Substitutions in a minibinder against a DinB-like protein

The target was a DinB-like domain-containing protein from Acidobacteriota, or possibly one domain of it. The site was largely helical, with adjoining strands and loops, and mixed nonpolar side chains with threonines, histidines and charged residues.

Target sequence: MRGPIECVHPLCAPVLFTFQHAREDLAHYTEGLSDAQLWATPYGFGSAGFHILHIAGSTERLMQYLQGRELSPAQLEALAAEPAVSAIPRGQLLAELDRSFRDAETIVRALDPATLAEPRSVGRRHLPTTVIGLLTHIAEHTQRHVGQAISAAKLARVLA

Starting minibinder, 86 residues: DDDDDDDEDYYLYKFYYFFQFFLYYFVYGGVSDDDFSLFLSLFREDLRRFADYAESKGSEAADFLEALLSDDIFEFYLRLFRALRR

Structure prediction before any mutation:
Amino acid sequence: MRGPIECVHPLCAPVLFTFQHAREDLAHYTEGLSDAQLWATPYGFGSAGFHILHIAGSTERLMQYLQGRELSPAQLEALAAEPAVSAIPRGQLLAELDRSFRDAETIVRALDPATLAEPRSVGRRHLPTTVIGLLTHIAEHTQRHVGQAISAAKLARVLA
Amino acid sequence: DDDDDDDEDYYLYKFYYFFQFFLYYFVYGGVSDDDFSLFLSLFREDLRRFADYAESKGSEAADFLEALLSDDIFEFYLRLFRALRR
């Protein structure tokens, strides 16, 4: 019997699958990287570490918007600091990602499907969206950065 | 904003992702016709809200977003989903 995904509305399930696939791919493709490889920025591209950190941070922030909230000053500060982070060990980074996904999964599983059309705002410009629109964006954003992290990890291995 | 994706381009990414990844999931994940139709109507409403926002700001994207809202486009994707599921 598959785990918690079986107990969620079908329209909310894709983002949960996205989170699970992201965990698996990021753990697999970063396995065995040194910390230097994880955080390498060859040719000025973002590191695998950056993309993983960004997924974790963005999931937390986008879930605030999903709940109809604004970002806290601490969350805005953390966003601004992300490009300068360069020293988190792989195990800690993946644990941070998992915490962010678990918090998001809790919110998604508690959603009443009748609320999927409710209006929401995203970003400091208050761009209009809906609950389902934000879930779609969270899934798309996660997959896009997973792809970037995998590419960065592969590049770091060959340039080492 | 927090993800460079909090602007007009983020709807293009969502629209692209819907037709490249979520449609595939719905087809092969066994989602019912009714649930897909519900998703499509909800996504269309999300897109309409952003189209109205873009128009209110005088954005050049407004005409493109309005074109995406046509009944013909959404009927086409409903038919495509049904055909692909078979």

All structures and outcomes here were computed, and none was measured. The starting binder met the target through an acidic N-terminal loop and its first two helices. Each design was made from, and compared with, the best design so far, called the incumbent. Substitutions always refer to the binder.

Design 1. The change was F26W, and its predicted effect was a looser hold on the target. In helix 1, F26 had packed against target L11 and P14, whereas the tryptophan found no steady contact. Binder Y13 also lost its packing on target E140, and hydrogen bonds from binder D6 and Y11 disappeared. The larger ring probably did not fit this nonpolar patch. The starting design remained the incumbent.

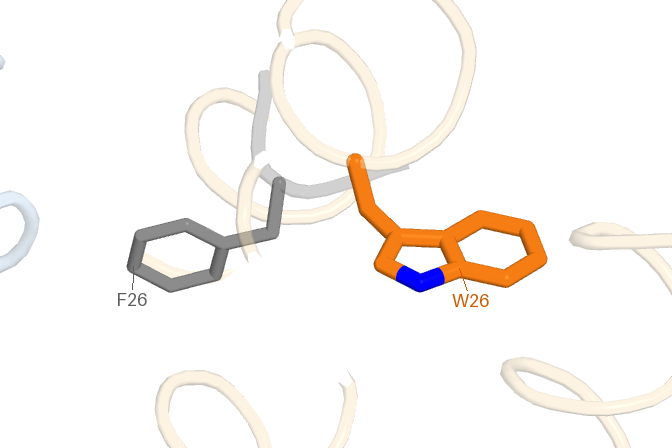
Close-up of F26W with the old binder laid onto the new pose, in the colours used for all close-ups: old side chain gray, new one orange and target residues blue, though none is near enough to be drawn here. These views use one predicted model apiece and draw its polar contacts as dashes; the text follows the consensus of the predictions, so the two can differ.

Design 2. Y11W and F22Y, applied together in helix 1, yielded a binder predicted to be tighter. Binder Y11 had hydrogen-bonded to the backbone of target P128, while W11 touched nothing consistently. Y22 kept the phenylalanine's packing on target P14, T136 and A139, adding a hydroxyl to a partly polar spot. These contacts did not explain the gain, and neither substitution could be credited alone. Both were carried forward in the new incumbent.

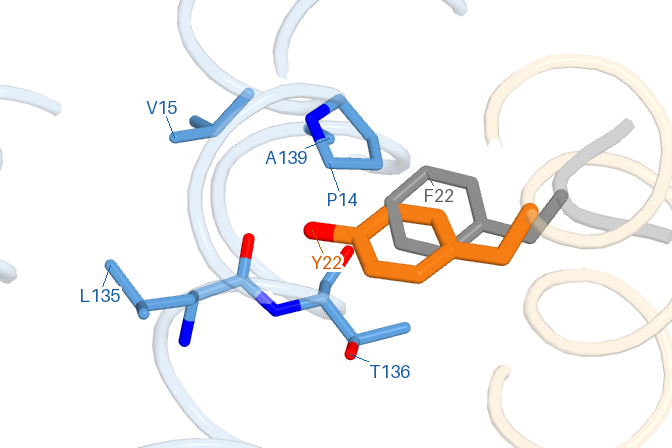
Close-up of F22Y with target P14, V15, L135, T136 and A139.

Design 3. As a result of F18H, predicted affinity held about level. F18, in helix 1, had made no steady contact. The histidine packed against target T136, H137 and E140 and hydrogen-bonded to H137, as a polar ring can. However, binder L42 and F50 lost their packing on target I132 and L127, respectively, which may have offset the additions. The substitution was not kept.

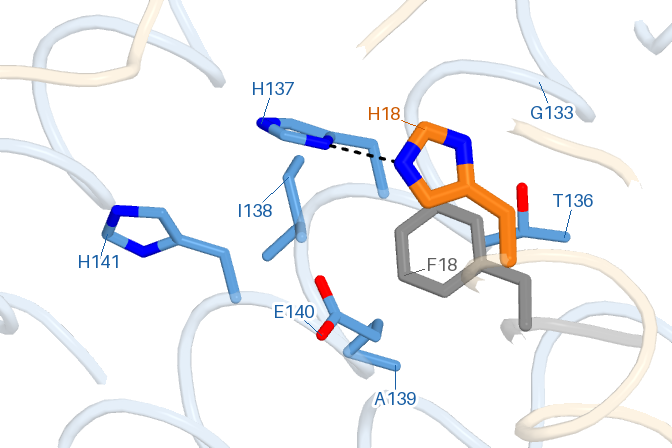
Close-up of F18H with target residues including T136, H137 and E140.

Design 4. With F64I, predicted affinity toward the target was gained. Position 64, in helix 3, had no steady target contact before or after. Elsewhere, binder D3 and D6 formed salt bridges with target R144 and R125, while helix 2 lost some packing. Any benefit was presumably indirect, perhaps through how the binder's helices settled together. This design became the incumbent.

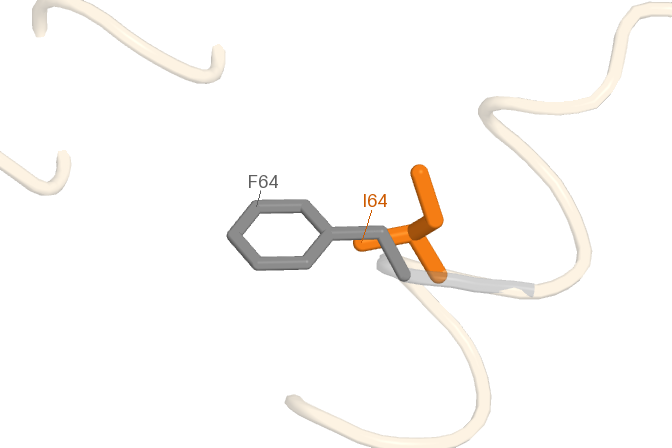
Close-up of F64I, with no target residue near enough to be drawn.

Design 5. The computed outcome of Y10F and G29K, both in helix 1, was a gain in binding. Binder Y10 had packed on target L127 and H137 and hydrogen-bonded to the P128 backbone. F10 gave up that bond but extended its packing to target V122 and T129, suggesting that the spot suited a nonpolar side chain. Position 29 had no steady contact as glycine or lysine, and this design could not separate the two contributions. Both passed into the new incumbent.

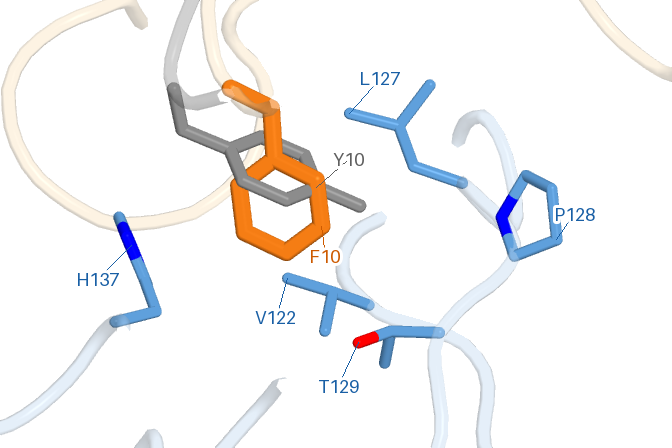
Close-up of Y10F with target V122, L127, P128, T129 and H137.

Design 6. Here the change was D46N, and the modelled hold on the target became far looser. In helix 2, D46 had hydrogen-bonded to the side chains of target T129 and T130 and to the T130 backbone. Asparagine kept those bonds, but the pose shifted and binder F10 left target L127 and T129. A charged carboxylate generally accepts hydrogen bonds more strongly than an amide, which may be why a similar shape was not enough. D46 was retained.

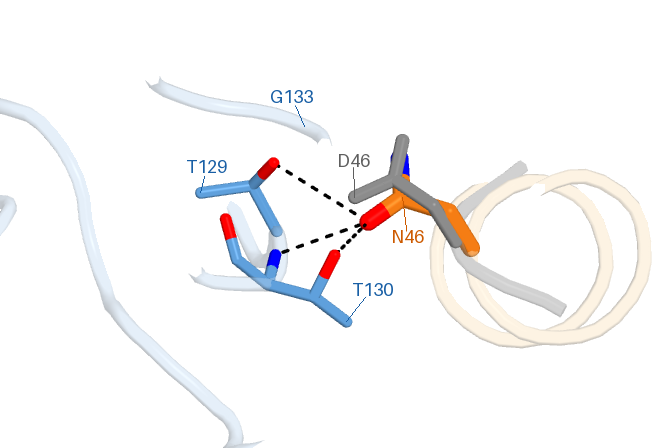
Close-up of D46N with target T129, T130 and G133.

Design 7. Applying Y22W and L42I yielded a far looser binder in the prediction. In the incumbent, Y22 hydrogen-bonded to target T136; tryptophan kept the packing on target P14 and T136 but not the bond. Nearby, binder F26 lost target P14, possibly through crowding. In helix 2, I42 preserved the leucine's contacts with target L116 and A117 and added I132. The blame could not be divided, and both were discarded.

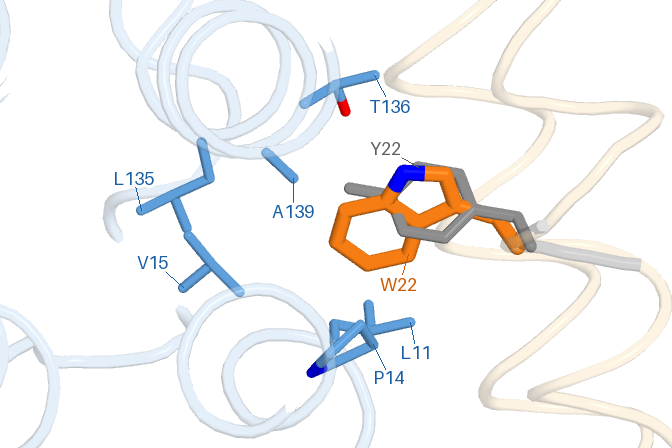
Close-up of Y22W with target residues including L11, P14, T136 and A139.

Design 8. As a result of D5Y and F10Y, predicted affinity decreased. In the N-terminal loop, Y5 extended the aspartate's contact with target V122 to L127 and H137. Binder Y10 hydrogen-bonded to target T129 but lost all the packing F10 had made, including on those same residues. The two tyrosines may have competed for one surface. The incumbent stood.

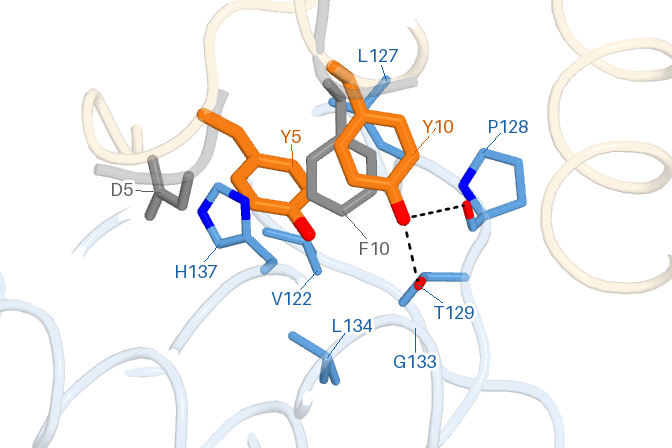
Close-up of D5Y and F10Y with target residues including V122, L127, T129 and H137.

Design 9. With D5Y alone, predicted affinity was neither gained nor lost to any real degree. Where D5 had touched only target V122, the tyrosine also packed on L62 and H137 and hydrogen-bonded to H137. Binder D7 gained a salt bridge to target R125 as D4 lost one to target R61. The comparison implicated F10Y in the decline of design 8, at least alongside Y5. D5Y was not adopted.

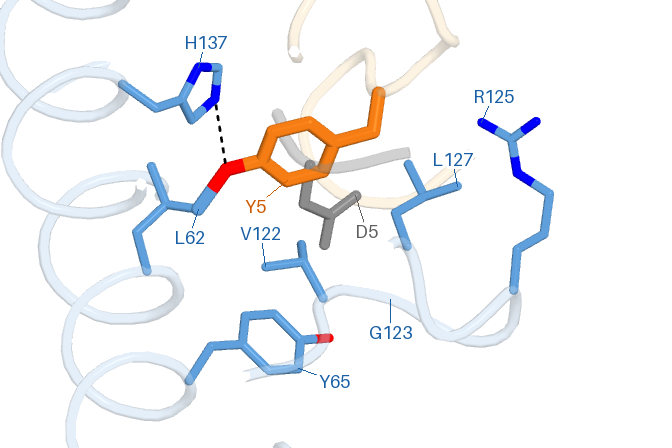
Close-up of D5Y with target residues including L62, V122 and H137.

Design 10. The predicted outcome of F43N and D46L, both in helix 2, was a large loss of binding. Binder F43 had only grazed target T136, and asparagine made no steady contact. L46 lay against target T129 and T130 but could not hydrogen-bond to them as aspartate had. Leaving those polar groups without their partner was a plausible cost, consistent with design 6, though F43N may have contributed. Neither was kept.

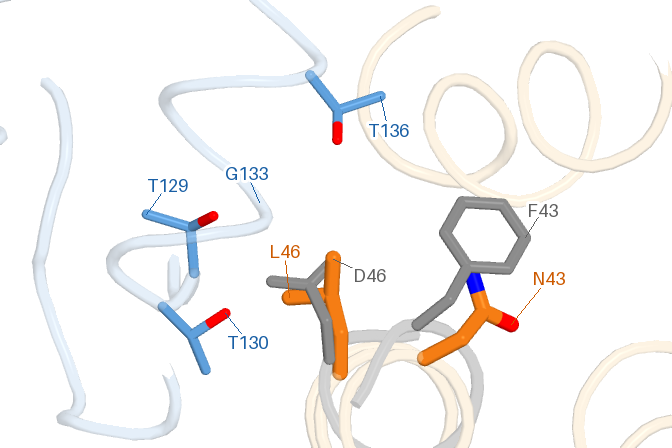
Close-up of D46L and F43N with target T129, T130, G133 and T136.

Design 11. The change was K14M, and the computed hold on the target was much looser. In helix 1, K14 had packed on target G133 and T136 while hydrogen-bonding to T129. Methionine reproduced the packing but not the bond. The lysine's charged tip therefore appeared to matter, beyond the length of its side chain. The incumbent kept K14.

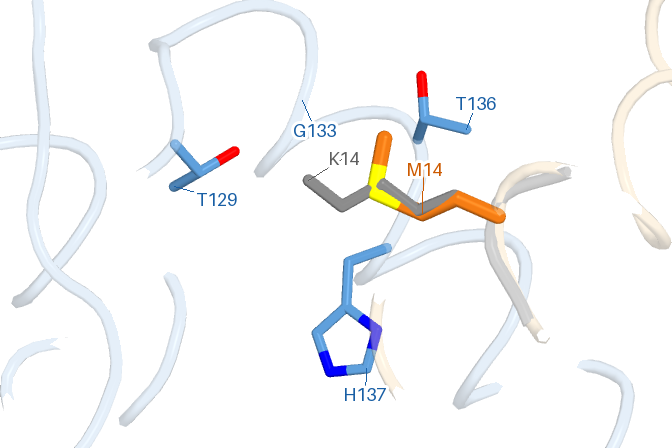
Close-up of K14M with target T129, G133, T136 and H137.

Design 12. Y17D and D46Q together yielded a binder predicted to be far looser. Binder Y17, in helix 1, had packed on target A139, E140 and Q143 and hydrogen-bonded to T18, while D46 had engaged target T129 and T130. The new binder could not be placed reliably, so its contacts were unknown. Losing a large ring and a carboxylate at once may have weakened two anchors. Both substitutions were dropped.

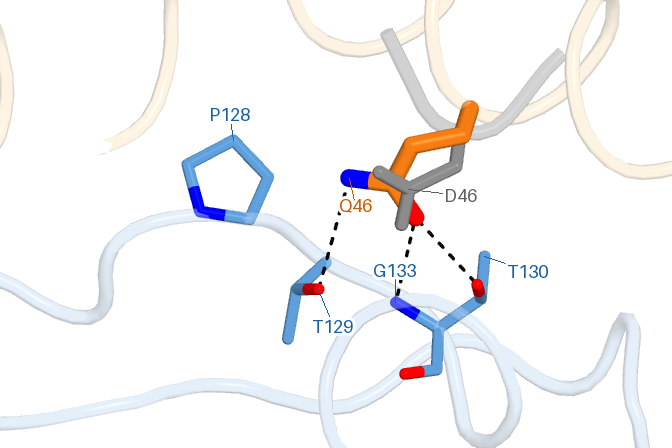
Close-up of D46Q with target P128, T129, T130 and G133.

Design 13. As a result of Y17D and D46N, expected affinity decreased steeply. D17 made none of the tyrosine's contacts; aspartate is short, and its charge would be unwelcome near target E140. N46 again kept the hydrogen bonds to target T129 and T130, and binder F10 again left target L127 and T129. Because D46N had caused a large drop by itself, the cost of Y17D remained unresolved. The incumbent was unchanged.

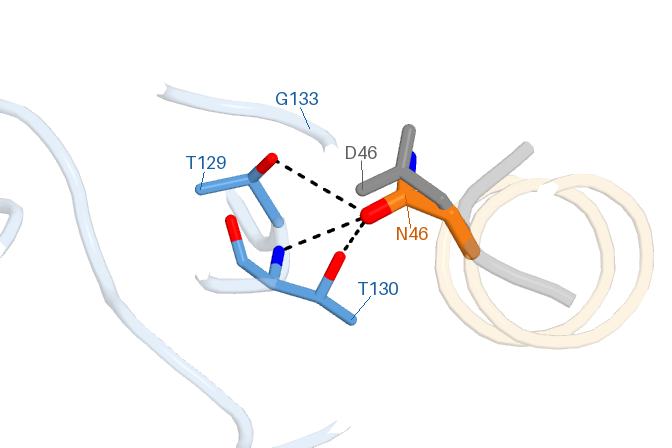
Close-up of D46N with target T129, T130 and G133.

Design 14. With F10L, essentially no predicted affinity was gained or lost. Of the phenylalanine's partners, target V122, L127, T129 and H137, leucine kept only H137. The binder's loop rearranged its contacts, with D4 trading a salt bridge to target R61 for one to R144. An aromatic ring thus seemed dispensable at position 10, where nonpolar character may have counted for more. F10 stayed in the incumbent.

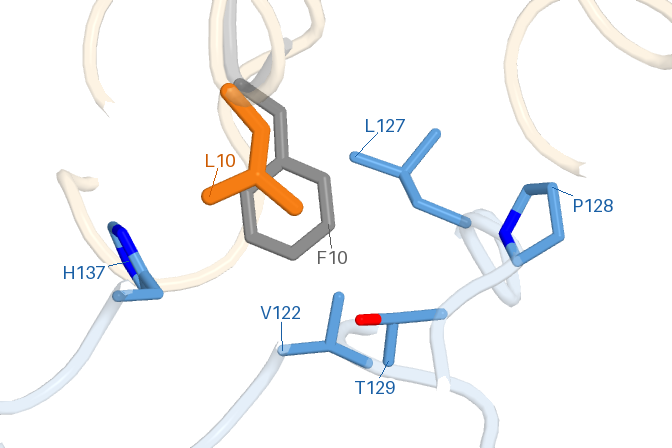
Close-up of F10L with target V122, L127, P128, T129 and H137.

Design 15. The modelled outcome of Y13R and K14I, neighbours in helix 1, was a large loss of binding. Binder Y13 had packed on target E140 and R144; arginine still touched E140 but brought a like charge close to R144. I14 packed on target T136 and H137 without the lysine's hydrogen bond to T129, echoing design 11. Either repulsion or the missing bond could have been responsible, and the pair was discarded.

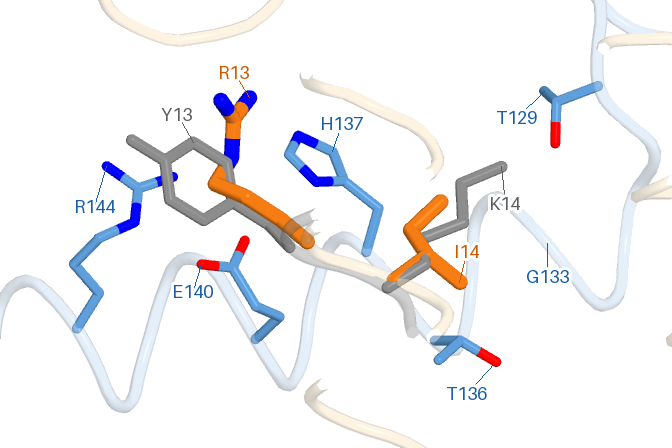
Close-up of K14I and Y13R with target residues including T129, T136, E140 and R144.

Design 16. The changes were Y13F and Y25K, and the predicted hold on the target was far looser. F13 preserved the tyrosine's packing on target E140 and R144. Further along helix 1, Y25 had rested on target P14 and F17, but lysine only brushed them and target H21. Binder F21 also lost target P14. Replacing a ring with a flexible, charged chain on this nonpolar patch looked the likelier cause, although it was not isolated. Neither was carried forward.

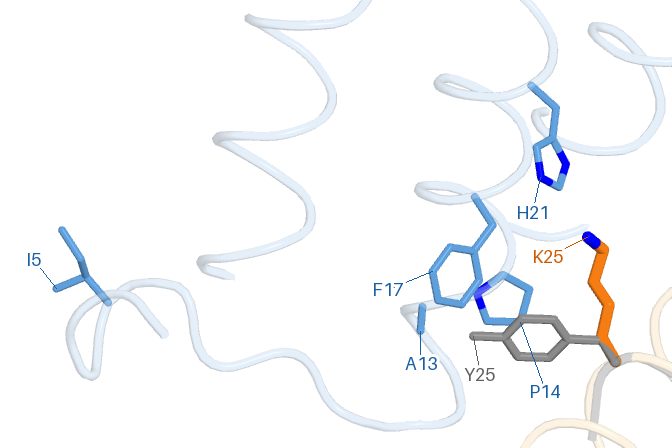
Close-up of Y25K with target residues including P14, F17 and H21.

Design 17. D7S, applied to the N-terminal loop, yielded a binder predicted to be about equivalent to the incumbent. Aspartate and serine alike made only glancing contact with target L127, on which binder E8 now packed. This peripheral position apparently did not need its charge. The incumbent stood.

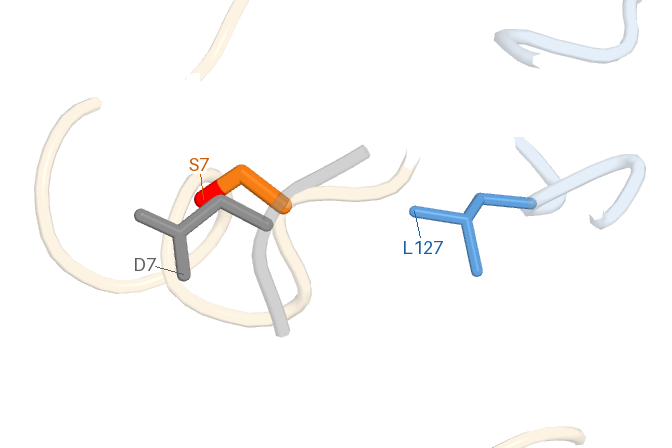
Close-up of D7S with target L127.

Design 18. As a result of E8R and F43L, computed affinity decreased sharply. In the loop, E8 had formed a salt bridge with target R125, whereas arginine made no steady contact, as might be expected between like charges. Binder D7 took up a salt bridge to that target residue instead. In helix 2, L43 lost the phenylalanine's faint contact with target T136. The charge reversal could have been costly, but so could the loss of a ring that perhaps supported the binder's fold. Both were discarded.

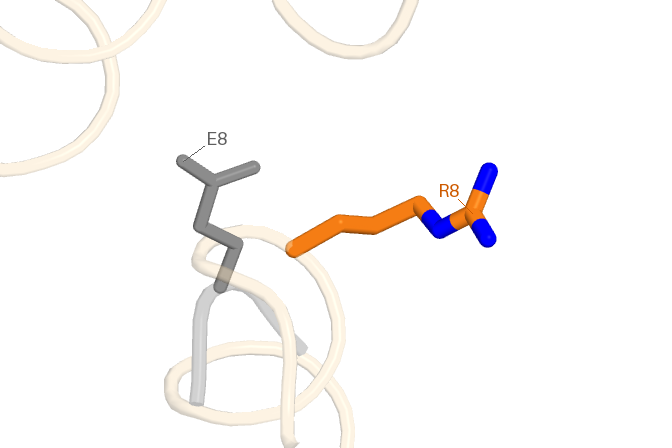
Close-up of E8R with the old binder laid onto the new pose and no target residue near enough to be drawn.

The best design overall was design 5, which carried Y10F, Y11W, F22Y, G29K and F64I. It was predicted to bind far better than the start, with a confidently modelled interface.

Final sequence: DDDDDDDEDFWLYKFYYFFQFYLYYFVYKGVSDDDFSLFLSLFREDLRRFADYAESKGSEAADILEALLSDDIFEFYLRLFRALRR

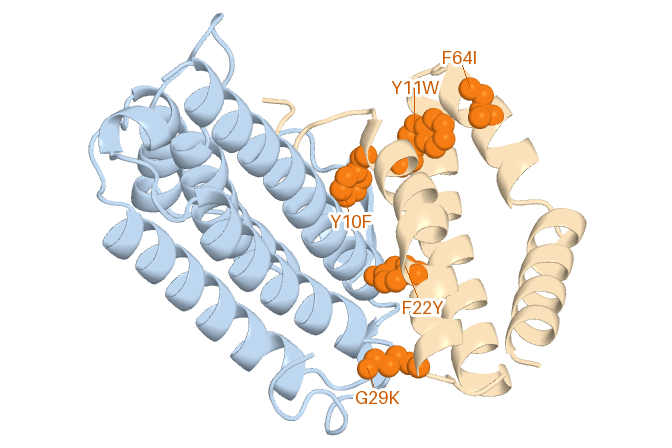
The whole final complex, with the target pale blue, the binder pale orange and the side chains that differ from the start as orange spheres.

For this target, the predictions favored above all a polar anchor: binder D46 hydrogen-bonded to target T129 and T130, and binder K14 to T129. Neutral replacements at either position were predicted to weaken binding greatly, even when they kept the hydrogen bonds or the packing.

Around that anchor, the predictions favored nonpolar packing. Binder F26 suited target L11 and P14 better than tryptophan, and position 10, near target H137, accepted phenylalanine or leucine, with tyrosine apparently less welcome. Binder Y13 by target E140 and R144, Y17 by A139 and Q143, Y22 by T136, and Y25 by P14 and F17 also seemed worth preserving, though they were changed only in pairs. In helix 2, L38, F39 and L42 covered target L11, I132, L116 and A117, while F50 and Y53 covered target L127 and P128.

The acidic loop faced target arginines and tolerated tyrosine at position 5 or serine at position 7. The predictions argued, tentatively, against positive charge near target R125 or R144, and against oversized rings or charged side chains on the patch around target P14. They did not reward extra contacts for their own sake, as H18 and Y5 showed.